Side-chain recognition between a minibinder and an ASCH domain-containing protein

Target, an ASCH domain-containing protein from Curtobacterium: MSADRCVLLSVRPQYAHALLAGTKTAEVRRRFPDLDAGTILFVYSSSPERKVIGTLRLKAVHQLHPTTVWQRFKRMIGIDQAYLDDYLRGASNAAIVEVDEPQQWSETVTLQQLRDHLGLEPAQSYRYLDLWTAEQLEEIRSLDSGVTNTTSPAWTAA

Starting minibinder: NNEPRDADGNPYSPEERSLQRQIRALTRELKATGSEERAAELKRQILALWKQFIAARQRRKAAAQ

Computed backbone of the complex, before any changes:
């Protein structure tokens, strides 16, 4: 199962960067599917950045009552208790997406590239990627860096 | 062990598979070349093949409807 598909995960920029820096090791959602450990998550940093900035490895998805999240995950979720409580207000469930092995990319993939190269539109929360699409997403970043990646790019126009 | 499948669990068409092989082959050559002129040409070819792949995917999905 974990080798069958990857995920394109939409995350607000502040939290997307915290995940890839490793200072945040869990993402809080009201709903998220039980996926196999080892599933690769491509992190799409949403508006205003609108770009894929790297990958995470899924360690576990925990489904629990919203009132129990803080005591167990406060050190991992990268938000304070007031924000967590407001986010989960009225929810009957919380899904804690625990991750490891952050891989921050020096060459990111923009929304324009996702659309133009892959015909891929990020979802509001997440979407599945087949292995071919995931492979190609990795290759797109190499395409941009390979042609324009000289030591001193000369095209910064004045 | 099974044939490759898209995110919905459907197999790719023969046209899609051929384009996948071509894109992979050009990508390998792109990574190996030191020529900026050849690299630029390979990038154009890969992008053109991707447009063909997206169209082939659409044809397969339309035929399945």
């Amino acid at each position: 199962m974990s080798a069958d598909r990857c995920v394109l995960l939409s995350v607000r920029p502040q939290y997307a960067h915290a995940l890839l820096a490793g200072t945040k090791t869990a993402e809080v959602r009201r709903r998220f599917p039980d996926l196999d450990a080892g599933t690769i998550l491509f992190v799409y940093s949403s508006s205003p950045e609108r770009k894929v900035i790297g990958t995470l490895r899924l360690k576990a998805v925990h489904q629990l009552h919203p009132t129990t999240v803080w005591q167990r995950f406060k050190r991992m979720i990268g938000i304070d208790q007031a924000y967590l409580d407001d986010y989960l207000r009225g929810a009957s469930n919380a899904a804690i997406v625990e991750v490891d092995e952050p891989q921050q990319w020096s060459e990111t993939v923009t929304l324009q590239q996702l659309r133009d190269h892959l015909g891929l539109e990020p979802a509001q929360s997440y979407r599945y990627l087949d292995l071919w699409t995931a492979e190609q997403l990795e290759e797109i970043r190499s395409l941009d860096s390979g042609v324009t990646n000289t030591t001193s790019p000369a095209w910064t126009a004045a | 062990n099974n044939e490759p499948r898209d995110a919905d669990g459907n197999p790719y068409s023969p046209e899609e598979r051929s384009l996948q092989r071509q894109i992979r082959a050009l990508t390998r050559e792109l990574k190996a070349t030191g020529s900026e002129e050849r690299a630029a040409e390979l990038k154009r070819q890969i992008l053109a093949l991707w447009k063909q792949f997206i169209a082939a995917r659409q044809r397969r999905k339309a035929a399945a409807q």

The site comprised the target's helical residues His117 and Leu118, a strand and loop from Tyr128 to Asp130, and a helical face bearing Trp132, Glu135, Gln136, Glu139 and Leu143. The binder met it with an N-terminal loop and two helices. Residues numbered above 65 belong to the target, and lower numbers to the binder unless stated otherwise. All structures and binding effects described here were inferred by computation, not observed in experiments.

1. The mutant D6K, K31N, I54T was far less likely to bind than the starting design, by the model. No reliable pose emerged. Before editing, loop residue Asp6 had grazed Asp130, Lys31 in the first helix had formed a salt bridge with Glu139, and Ile54 in the second had rested on Leu118. Threonine offers that leucine less nonpolar surface, but its effect could not be separated from the others.

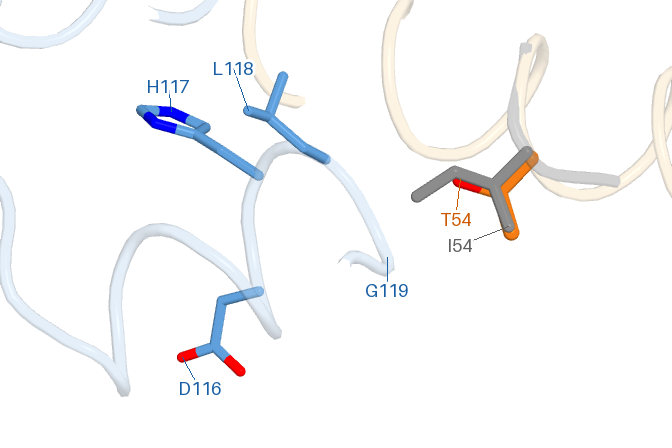
I54T, laid onto the earlier pose near Asp116, His117, Leu118 and Gly119, with the old side chain gray, the new one orange and target residues blue. Each close-up shows one of several predicted models, with close polar atoms joined by dashes; only those that persist from model to model count as bonds in the text.

2. R5Y, F53K and R57K together made predicted binding far less likely, leaving no dependable pose. The arginines had made only glancing contacts, whereas Phe53 in the second helix had packed against Trp132. Replacing an aromatic partner of that indole ring with a charged chain was a plausible cause.

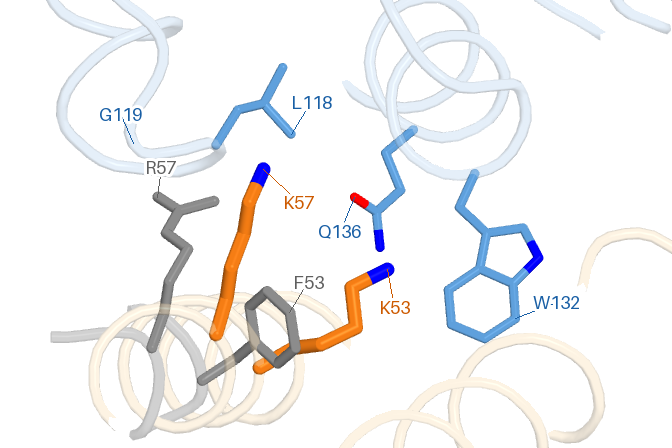
F53K and R57K with target Leu118, Gly119, Trp132 and Gln136.

3. With D6N, K31N and K43Y, the model judged binding much less likely. The binder lay in a different pose. Asn31 hydrogen-bonded to the target's Tyr15 and touched Tyr83, while Tyr43 met the target's Pro13 and Pro48, where Lys43 had lain against Leu143. Asn6 had no steady partner. These new contacts evidently did not compensate for the original arrangement.

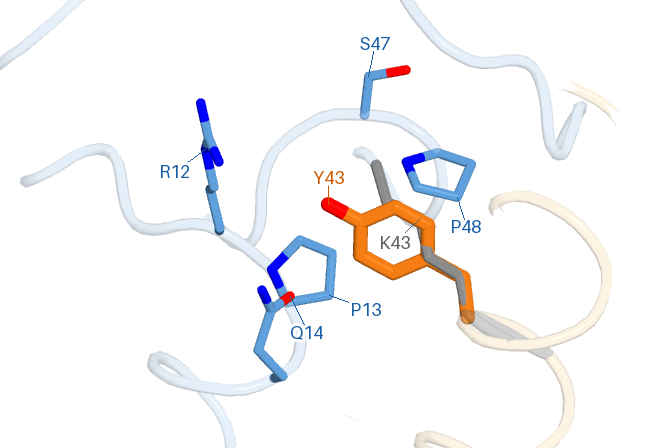
K43Y, with the old binder laid onto the new pose, near target Arg12, Pro13, Gln14, Ser47 and Pro48.

4. The mutant R24F, K31H, W50V was less likely to bind, by the model, and its pose shifted. In the first helix, Arg24 had both packed on Trp132 and paired with Glu135; Phe24 only brushed Thr156. In the second, Trp50 had spanned His117, Leu118, Trp132 and Gln136, but the small valine reached only His117. His31 hydrogen-bonded to Glu139 and touched Thr148 and Asn149, apparently too little to offset those losses.

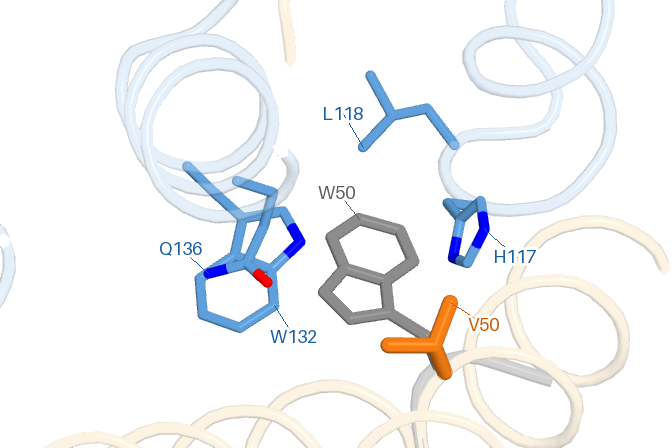
W50V with target His117, Leu118, Trp132 and Gln136.

5. D6L, R24G and F53Y sharply lowered the modelled likelihood of binding, and no pose could be trusted. Glycine removed the side chain that had served both Trp132 and Glu135, and it also tends to destabilize helices. Tyrosine added a hydroxyl to another partner of Trp132. Either could have contributed, as could the loop edit.

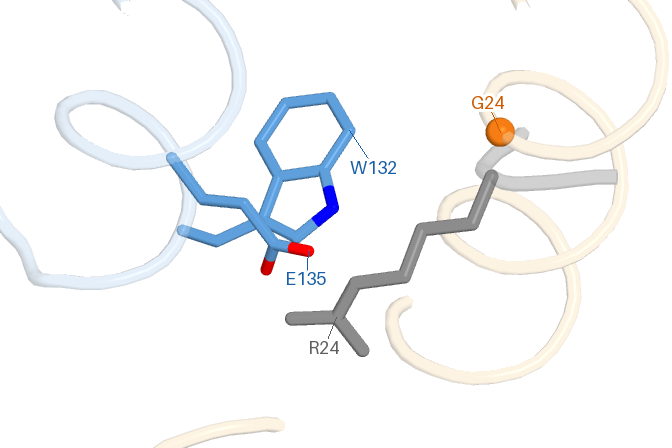
R24G with target Trp132 and Glu135.

6. Combining Y12N, Q20I and R24Y gave a mutant far less likely to bind, by the model, again without a settled pose. All the replaced residues had touched Trp132, and loop residue Tyr12 had also hydrogen-bonded to Asp130. The mutant probably disturbed both the enclosure of the indole and the polar contacts beside it.

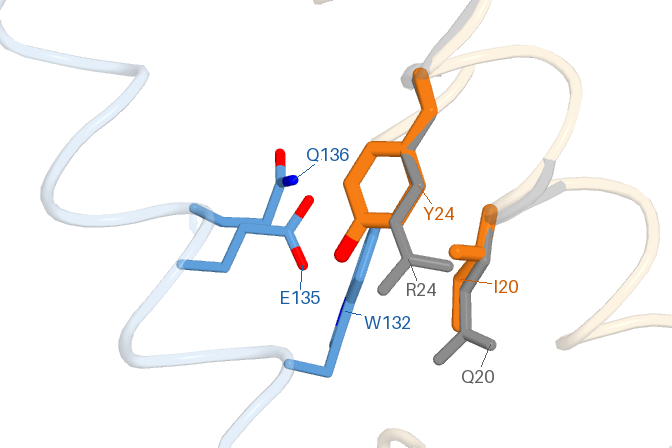
R24Y and Q20I, laid onto the earlier pose, with target Trp132, Glu135 and Gln136.

7. The mutant E3F, L47V, Q52E was more likely to bind, by the model, and became the running best. Glu3 in the loop had lacked a steady partner, whereas Phe3 packed against Leu131, Trp132 and Glu135. Val47 kept the leucine's contact with His117, position 52 stayed clear of the target, and Ala7 gained contact with the target's Arg5. Exchanging a carboxylate for a ring beside nonpolar side chains seemed the likeliest explanation, though it was not tested alone.

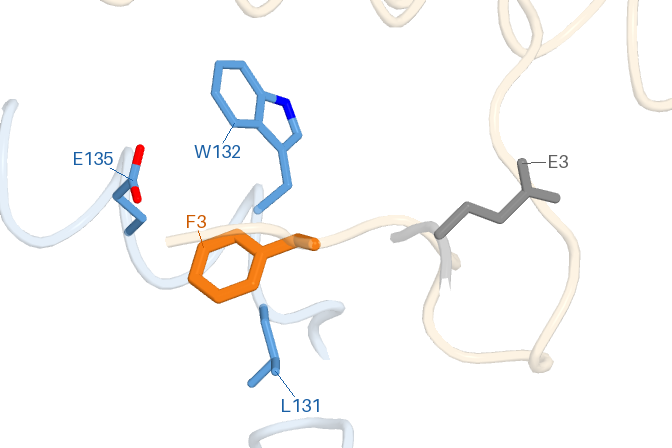
E3F, with the old binder laid onto the new pose, beside target Leu131, Trp132 and Glu135.

8. S18A, I54R and K61E raised the predicted likelihood of binding, and all were carried into the running best. Arg54 still packed on Leu118 and added hydrogen bonds to the backbone of Asp116 and His117, whose carbonyls would suit a guanidinium group. Positions 18 and 61 made no steady target contact. As the pose shifted, Trp50 traded Leu118 for Ile140 and Leu143, Leu30 left Leu143, and Ala7 left the target's Arg5. No single edit could be credited.

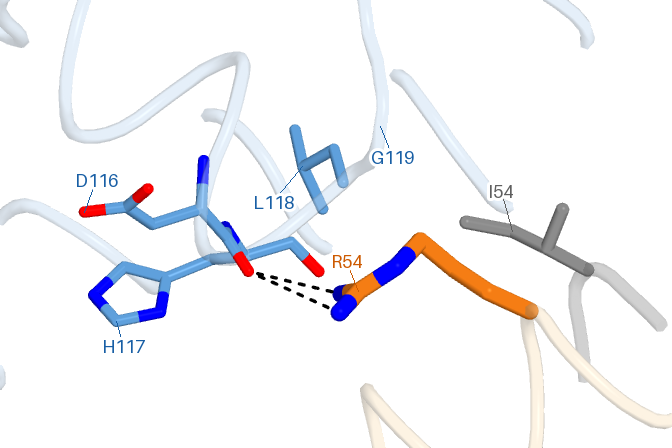
I54R with target Asp116, His117, Leu118 and Gly119.

9. By the model, the mutant D6N, Q20I, T27Y was much less likely to bind than the running best. It had no credible pose. Gln20 had lain against Trp132 and Thr27 against Glu139, both from the first helix. A bulky tyrosine may have crowded the interface, but the other edits had each appeared in unfavorable mutants already.

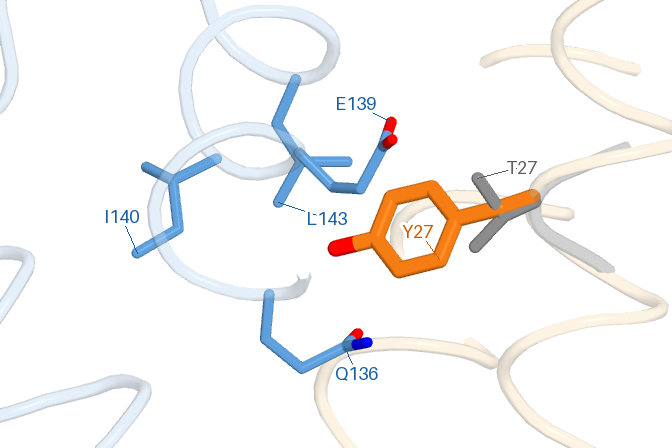
T27Y, laid onto the earlier pose, with target Gln136, Glu139, Ile140 and Leu143.

10. Binding became far less likely in the model with R5F, Y12F and R57E. No firm pose was found. All the original residues had been near Asp130: Arg5 grazed it, Tyr12 hydrogen-bonded to it, and Arg57 by then formed a salt bridge with it. Removing the tyrosine hydroxyl and placing a like charge nearby probably made that carboxylate harder to accommodate.

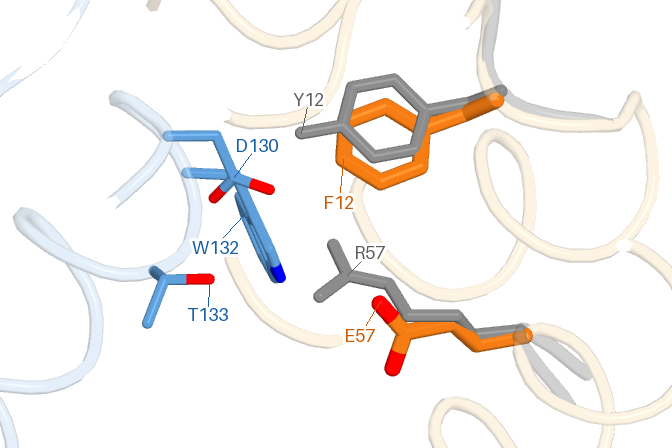
R57E and Y12F, laid onto the earlier pose, with target Asp130, Trp132 and Thr133.

11. The mutant F3I, R24W, F53M was also far less likely to bind, by the model. Ile3 held none of the contacts of Phe3. Trp24 and Met53 still packed on Trp132, but a neutral hydrogen bond to Glu135 replaced the salt bridge. Merely touching the indole thus seemed insufficient, with ring shape and charge probably mattering too.

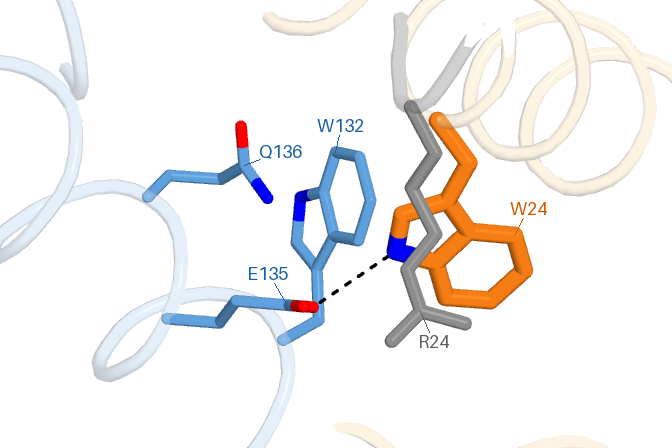
R24W with target Trp132, Glu135 and Gln136.

12. For I23Y, W50Q and R57V, the computed likelihood of binding fell steeply. Tyr23 extended from Trp132 to Gln136 and Glu139, and Ile46 gained Leu143. However, Gln50 only hydrogen-bonded to His117, giving up the tryptophan's broad packing, and Val57 lost the bridge to Asp130. Arg24, Thr27 and Val47 also lost packing, suggesting a generally poorer fit.

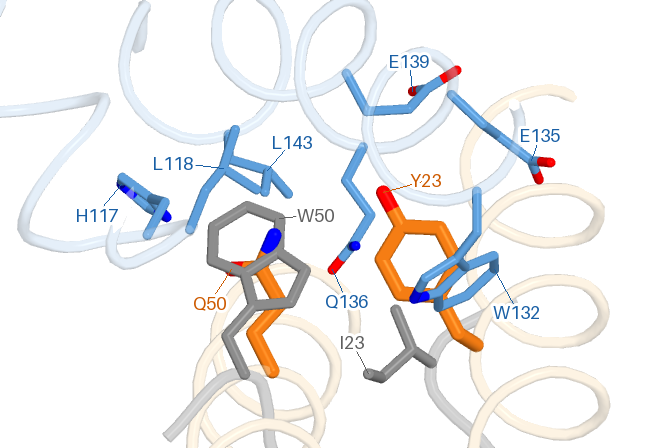
W50Q and I23Y with target His117, Leu118, Trp132, Glu135, Gln136, Glu139 and Leu143.

13. P4R, T27I and R54I yielded a mutant more likely to bind, by the model, which replaced the running best. Arg4 had no steady partner, and Ile27 packed on Glu139 as threonine had. The restored Ile54 gave up the backbone hydrogen bonds and lay against His117, Leu118 and Gly119. In the shifted pose, Tyr12 gained packing on Asp130 and Trp132, Ala7 moved its packing from Asp130 to Leu129, and Arg57 lost its salt bridge. Better overall seating may have outweighed the polar losses, so Arg54 had not been essential.

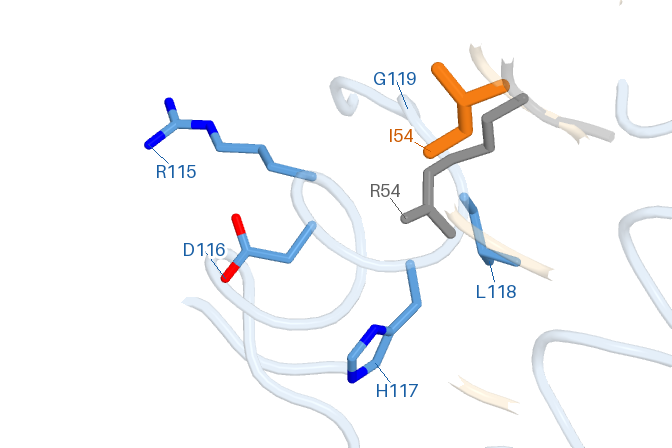
R54I with target Arg115, Asp116, His117, Leu118 and Gly119.

14. The model rated the mutant F3P, K31R, W50R less likely to bind. Pro3 retained only Leu131, while Arg31 preserved the bridge to Glu139. Arg50 hydrogen-bonded to His117 and Gln136 and touched Ile140, but missed Leu143. The pose shifted, and although the loop made some new contacts, Ala7 lost its backbone hydrogen bond to Asp130. Polar bonds appeared a poor exchange for aromatic surface.

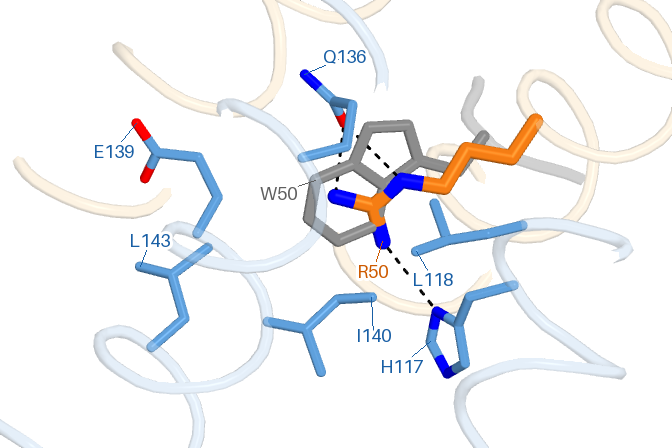
W50R with target His117, Leu118, Gln136, Glu139, Ile140 and Leu143.

15. R5Q, E36D and R57K left the mutant about as likely to bind as the running best, by the model, and were not kept. Gln5 grazed Asp130 as before. Asp36, in the second helix, lost the glutamate's contact with Asn149, and Lys57 lost a faint touch on Leu118 and Gly119. These peripheral contacts seemed dispensable.

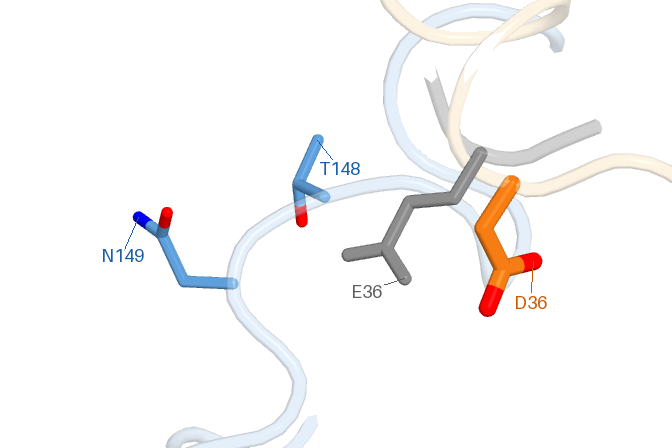
E36D with target Thr148 and Asn149.

16. With A32T, E36H and F53K, predicted binding was much less likely, and no convincing pose remained. Ala32 had made no steady contact, and the contact of Glu36 with Asn149 had just appeared expendable. Suspicion therefore fell on the loss of Phe53 from Trp132, as in the earlier Lys53 mutant.

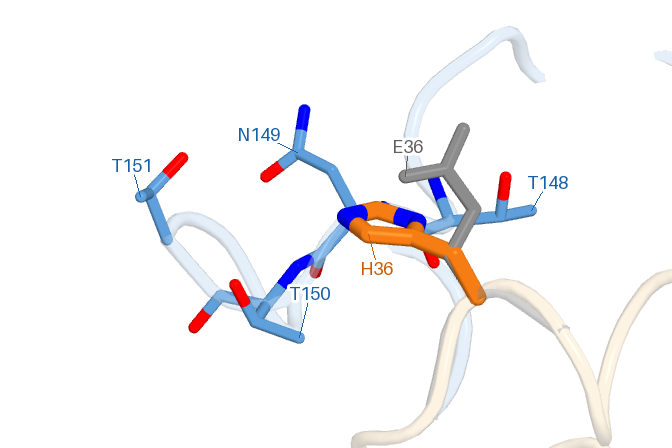
E36H, laid onto the earlier pose, with target Thr148, Asn149, Thr150 and Thr151.

17. The mutant N2A, K31S, S35L showed essentially no change in modelled likelihood of binding, so the running best stood. Ala2 still brushed Leu131, and loop position 35 stayed off the target. Ser31 abandoned the salt bridge to Glu139, while Trp50 gained packing on that residue. The ion pair was apparently optional, perhaps because water competed for its charges.

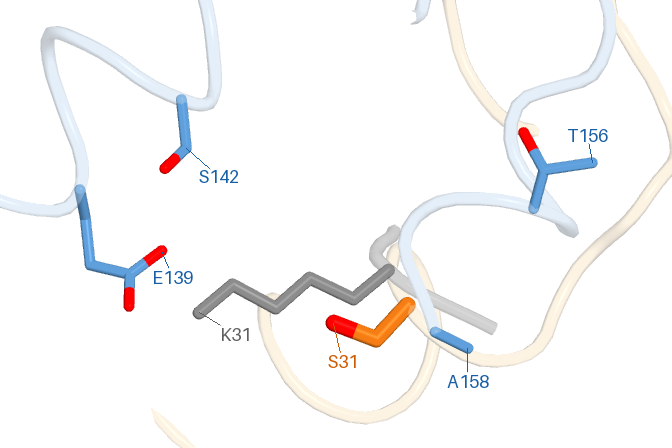
K31S with target Glu139, Ser142, Thr156 and Ala158.

18. D6W, A32Y and K43L made the mutant far less likely to bind, by the model. Lys43 in the second helix had lain along Leu143 and Trp155, but the shorter leucine held neither. Trp6 only skimmed Leu131, and Tyr32 found no partner. The pose shifted and Phe3 lost its packing, possibly because replacing Asp6 had reshaped the loop.

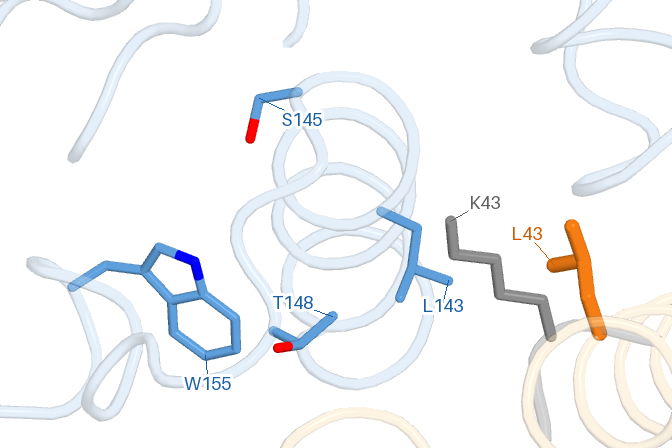
K43L with target Leu143, Ser145, Thr148 and Trp155.

19. The mutant Q20I, E36V, F53W was less likely to bind, by the model. Ile20 and Trp53 both remained against Trp132, while Val36 lost Asn149. Ala7 gained packing on Asp130, but Tyr12 no longer packed on Asp130 or Trp132. The altered shapes around the indole may have displaced the tyrosine.

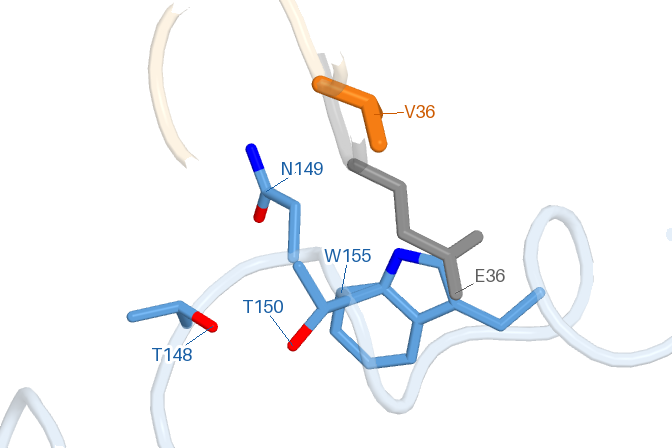
E36V with target Thr148, Asn149, Thr150 and Trp155.

The best design overall was mutant 13, which differed from the start by E3F, P4R, S18A, T27I, L47V, Q52E and K61E. By the model, it was far more likely to bind than the starting design, and its interface was predicted with confidence.

Final sequence: NNFRRDADGNPYSPEERALQRQIRALIRELKATGSEERAAELKRQIVALWKEFIAARQRREAAAQ

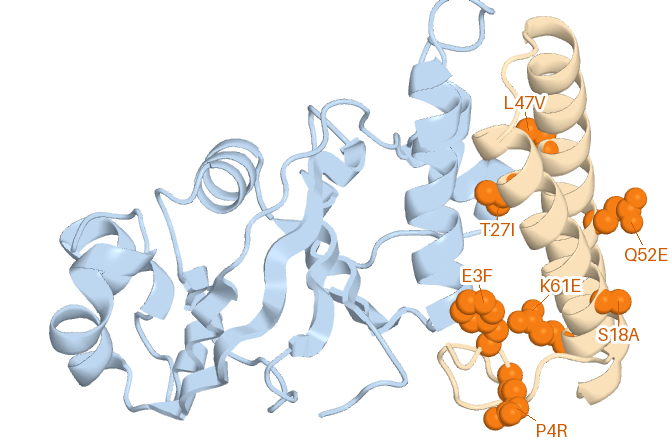
The whole final complex, with the target pale blue, the binder pale orange and side chains that differ from the start as orange spheres.

The predictions favored a binder that enclosed the target's Trp132 with Phe3, Tyr12, Gln20, Ile23, Arg24 and Phe53. Position 3 appeared to need a ring, position 53 specifically phenylalanine, and position 24 a long cationic chain that could also pair with Glu135. Asp130 was served by the Tyr12 hydroxyl and the Ala7 backbone. Trp50 supplied a broad aromatic surface across His117, Ile140 and Leu143, with a hydrogen bond to Gln136. Around it, branched nonpolar residues suited positions 27, 46, 47 and 54, although arginine was also tolerated at 54, and the long Lys43 reached Leu143 and Trp155.

The predictions disfavored small or polar replacements for Trp50, removal of the charge at 24, and changes to the residues surrounding Trp132. Every mutant that replaced Asp6 also fared poorly, which its slight contact did not explain. The side-chain contacts of positions 5, 31, 36 and 57 seemed more negotiable. Because edits always came in groups, these preferences remained inferences, but together they favored close aromatic packing supported by a few well-placed polar bonds.